User: The target is the Asp23/Gls24 family envelope stress response protein from an Erysipelotrichia bacterium.

Target sequence: MADYIVAKNREQNIGIIGLSTTVFEAIAEYSLDDIKGIKVIPATRFKRNVTCKVEDGKINISMNVKVKTGNNVNEICRKVQNHIINCIYNMTDFNDVIINIDVKGFYI

Starting nanobody, numbered sequentially along its chain: QVQLVESGGGLVQPGRSLRLSCAASGYFDGDYFVAWYRQAPGKQRELVASIAGRGFTVYADSVKGRFTISRDNGKNTVYLQMNSLKPEDTAVYYCNVRRKNYWGQGTQVTVSS

Reply: All structures and binding outcomes here are computational predictions, and none has been measured.

User: The first trial mutates the nanobody with F33N and N101T. What happens?

Reply: The variant greatly underperforms the start in silico. Binder Phe33, in CDR1, rests against target Asn90 and Met91, while binder Asn101 has no stable partner. A small polar amide probably cannot replace that ring, but the variant has no reliable pose in which to check.

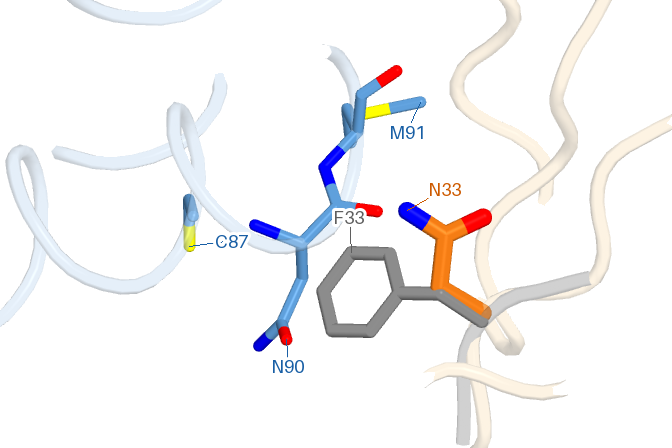
F33N beside target Cys87, Asn90 and Met91, with the old side chain gray, the new one orange and target residues blue. Here and below, any dashes link polar atoms that lie close in one sampled model; a bond that most other predictions lack is treated as absent in the text.

User: What about F56H with R98P?

Reply: This also underperforms badly, with no dependable binding geometry. Binder Phe56 covers a largely hydrophobic patch of target Ala26, Ile27, Tyr30 and Met91. Binder Arg98 hydrogen-bonds to the backbone of target Asn90 and forms a salt bridge with Asp93. Histidine is more polar than phenylalanine, and proline has no charge, so either could hurt.

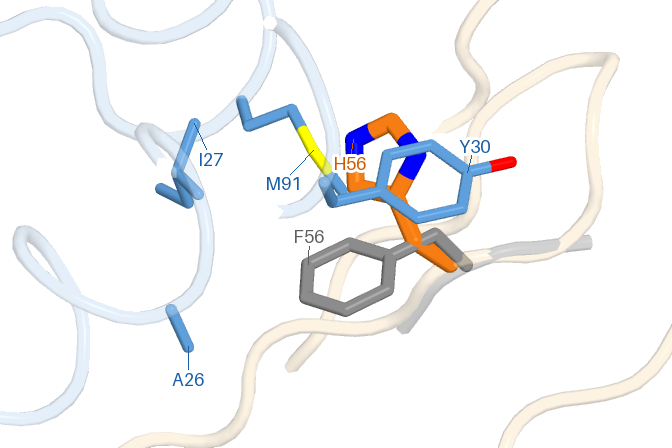
F56H among target Ala26, Ile27, Tyr30 and Met91.

User: And I51L, R54A and R98I?

Reply: They underperform by a wide margin. Binder Ile51 only grazes the target, but Arg54 hydrogen-bonds to target Tyr30 and pairs with Asp34. Replacing both arginines with nonpolar residues removes the partners of target Asp34 and Asp93, which may explain why no clear pose emerges.

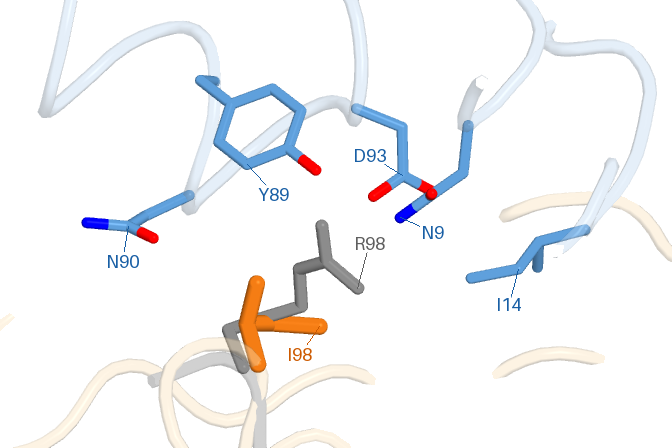
R98I near target Tyr89, Asn90 and Asp93.

User: How do R98N and N101G fare?

Reply: The pair falls far below the start and cannot be placed reliably. Asparagine can hydrogen-bond, but it is short and neutral, so the salt bridge to target Asp93 is unavailable. Glycine might also loosen the binder's CDR3.

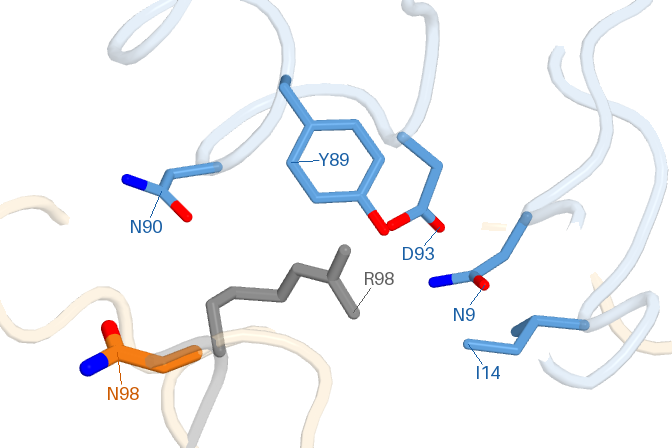
R98N near target Tyr89, Asn90 and Asp93.

User: What do R54Y and F56Q do?

Reply: They underperform severely in silico, leaving the pose uncertain. Tyrosine offers target Asp34 no positive charge, and glutamine presumably suits the hydrophobic surface around target Ile27 less well than phenylalanine.

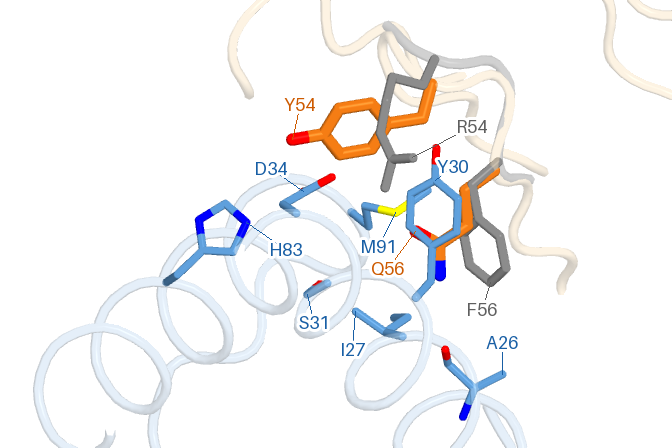
R54Y and F56Q with target Ile27, Tyr30, Asp34 and Met91.

User: What about V34I with R99P?

Reply: This greatly outperforms the start in silico and becomes the current lead. Neither original residue contacts the target steadily. Binder Ile34 still does not, and Pro99 just brushes target Asn90. The pose shifts, however: binder Arg98 gains a hydrogen bond to the backbone of target Tyr89, while binder Tyr37 loses its bond to target Asp93. Proline may stiffen CDR3 beside Arg98, and isoleucine may adjust internal packing, but their effects cannot be separated.

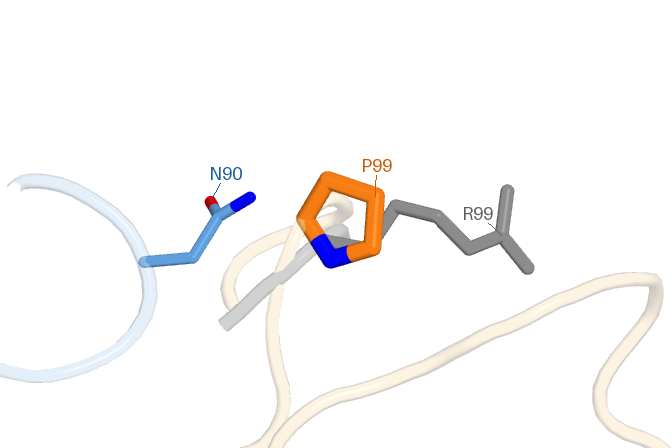
R99P beside target Asn90.

User: On that lead, how do F33R, F56M and Y59T perform?

Reply: They underperform it heavily, without a trustworthy pose. Arginine brings charge beside target Met91, and flexible methionine replaces the flat ring against target Tyr30. Those seem likelier causes than losing binder Tyr59, which only skims target Leu19 and Val23.

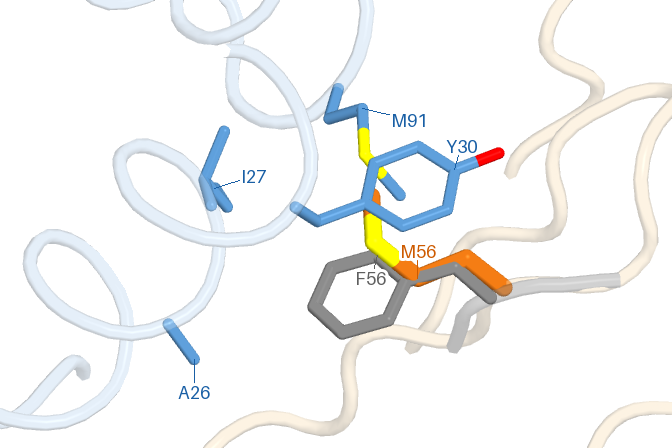
F56M among target Ala26, Ile27, Tyr30 and Met91.

User: And T57S, R98M and P99R?

Reply: The result is far below the current lead, and its placement is unresolved. Binder Thr57 has no steady contact to lose, but methionine cannot form Arg98's salt bridge with target Asp93. Restoring arginine next door apparently does not compensate, and it removes the proline.

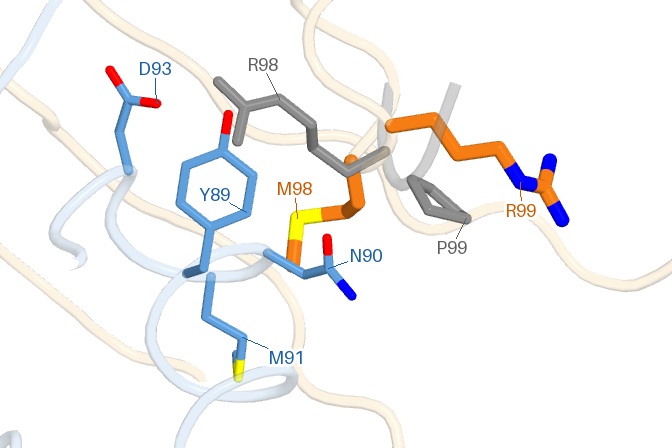
R98M and P99R with target Tyr89, Asn90, Met91 and Asp93.

User: What comes of F33Y, R54F and F56P?

Reply: This combination underperforms sharply and yields no convincing complex. Phenylalanine cannot reproduce binder Arg54's polar bonds to target Tyr30 and Asp34, and proline removes a ring face while constraining CDR2. These changes obscure any effect of the added hydroxyl at binder position 33.

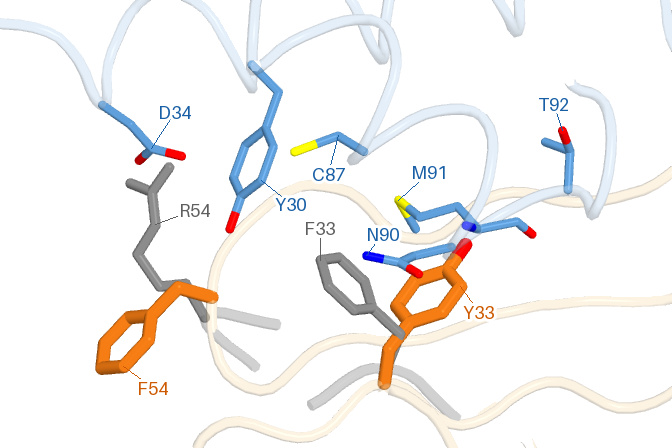
R54F and F33Y with target Tyr30, Asp34, Asn90 and Met91.

User: How about S50V, F56Y and V58F?

Reply: They underperform by a large margin in silico. Binder Ser50 hydrogen-bonds to the backbone of target Met91, which valine's side chain cannot do. Binder Val58 already fits against target Val23, Ile27 and Met91, so enlarging it and Phe56 may crowd that patch, though no reliable pose confirms this.

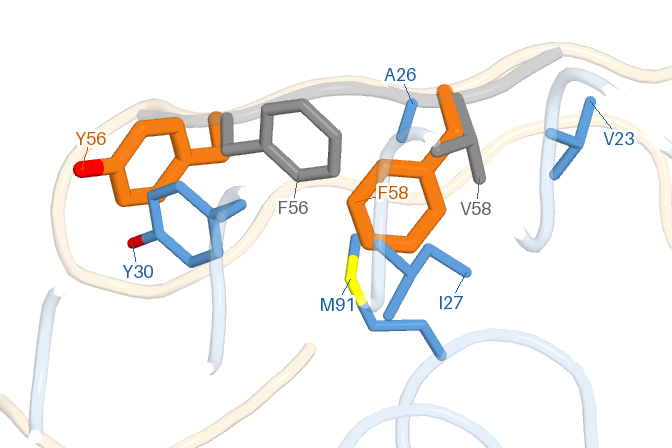
F56Y and V58F with target Val23, Ile27, Tyr30 and Met91.

User: What happens with G30S, Y32E and T57A?

Reply: The variant outperforms the current lead in silico, so all three carry forward. None of these binder positions contacts the target steadily, before or after. Binder Ala52 and Val58 actually lose their packing against target Met91, and binder Arg54 loses its bond to the backbone of target Tyr30. The contacts do not explain the gain.

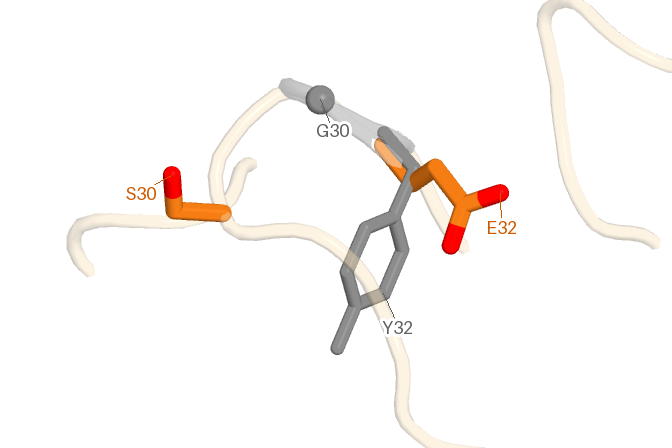
G30S and Y32E, with no target residue close enough to draw.

User: From there, what do F33L and R54Q do?

Reply: They greatly underperform the new lead, with no settled pose. Leucine stays hydrophobic but offers target Asn90 and Met91 no aromatic face. Glutamine stays polar but cannot form a salt bridge with target Asp34. Ring shape, charge or both seem to matter.

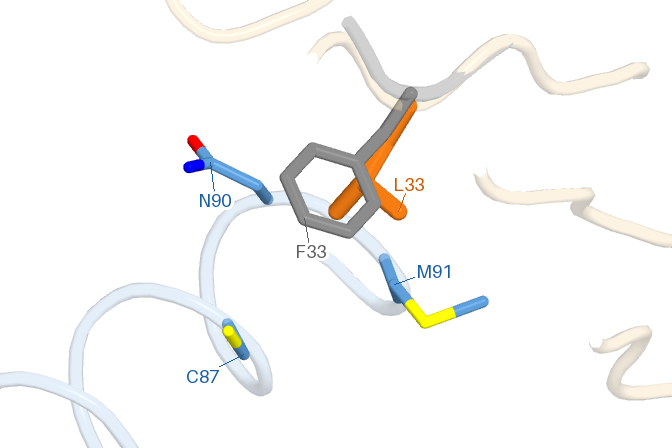
F33L beside target Cys87, Asn90 and Met91.

User: And F33P, G53S and P99R?

Reply: This trial underperforms severely, and the complex is poorly defined. Binder Gly53 has no regular partner, but the other mutations remove the ring against target Asn90 and Met91 and undo the CDR3 proline. Lost packing and altered loop shapes are both plausible causes.

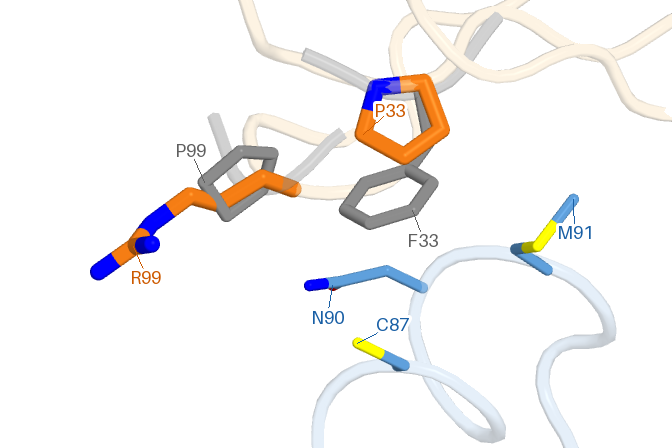
F33P and P99R near target Cys87, Asn90 and Met91.

User: How does A52S with R98M compare?

Reply: It trails the current lead by far and has no dependable pose. Serine adds polarity where binder Ala52 now meets target Tyr30. Methionine again removes the charge facing target Asp93, this time with binder Pro99 retained, adding to the case for Arg98.

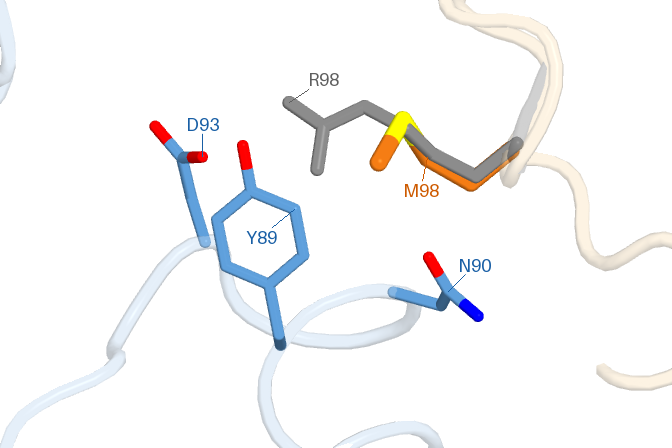
R98M beside target Tyr89, Asn90 and Asp93.

User: What about A52W with R98H?

Reply: These underperform heavily in silico, leaving the new contacts uncertain. Tryptophan may be too bulky beside target Tyr30, while histidine, shorter than arginine and mostly neutral, is probably a poor partner for target Asp93.

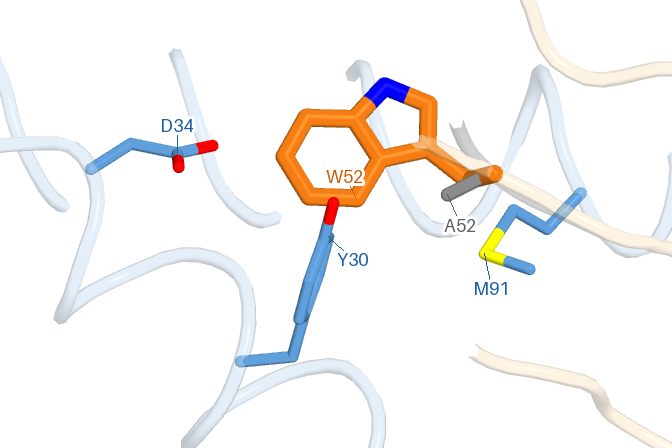
A52W near target Tyr30, Asp34 and Met91.

User: What do G53S and Y59L give?

Reply: They underperform the current lead, though a defined pose survives. Binder Ser53 makes no steady contact, Leu59 skims target Leu19 and Val23 as tyrosine does, and binder Asp61 gains packing against target Gly18. None of that explains the drop, although CDR2 may prefer glycine's backbone freedom.

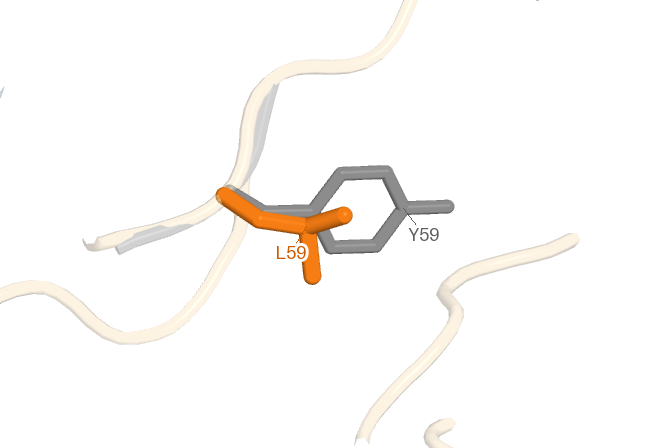
Y59L, with no target residue close enough to draw.

User: And S50G, A52L and P99V?

Reply: The set underperforms by a wide margin and cannot be placed with confidence. Glycine removes the hydroxyl facing the backbone of target Met91, leucine may crowd target Tyr30, and valine lifts proline's constraint on CDR3. Any of these could contribute.

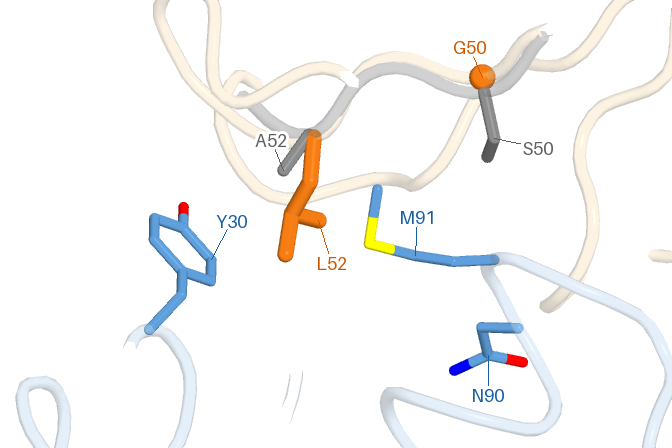
A52L and S50G with target Tyr30, Asn90 and Met91.

User: Which design is best overall?

Reply: The lead carrying G30S, Y32E, V34I, T57A and R99P, which far outperforms the start in silico and has a confidently predicted interface.

Its sequence: QVQLVESGGGLVQPGRSLRLSCAASGYFDSDEFIAWYRQAPGKQRELVASIAGRGFAVYADSVKGRFTISRDNGKNTVYLQMNSLKPEDTAVYYCNVRPKNYWGQGTQVTVSS

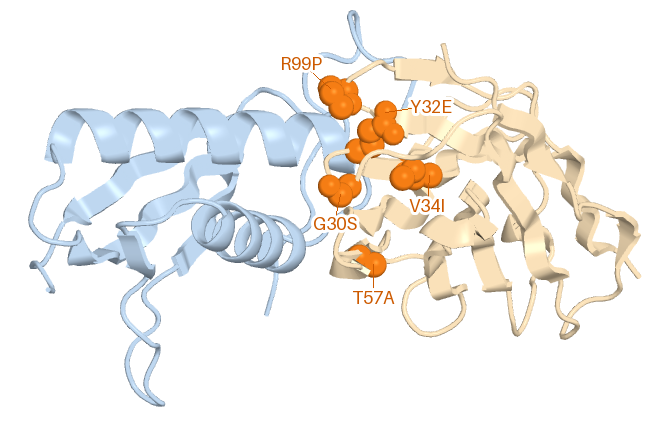
The whole final complex, with the target pale blue, the binder pale orange and side chains that differ from the start as orange spheres.

User: What does this target want from a binder?

Reply: The predictions favor a hydrophobic center flanked by positive charges. Binder Phe33 and Phe56 supply aromatic faces around target Met91, with compact Val58 against target Val23 and Ile27. Binder Arg54 and Arg98 pair with target Asp34 and Asp93, respectively. Small side chains seem to suit binder positions 50 and 52, where serine bonds to the backbone of target Met91 and alanine meets Tyr30.

The framework contributes too, although no trial tests it. Binder Arg45 and Asp61 make backbone hydrogen bonds with target Gly15 and Gly18, and binder Leu47 rests against target Leu19 and Thr92.

The predictions disfavor neutralizing Arg54 or Arg98, replacing Phe33 or Phe56, or adding bulk at binder positions 50, 52 and 58. Because every trial combines mutations, these preferences remain inferences. The predicted gains come from keeping the main contact residues and varying their neighbors, though not every such change helps.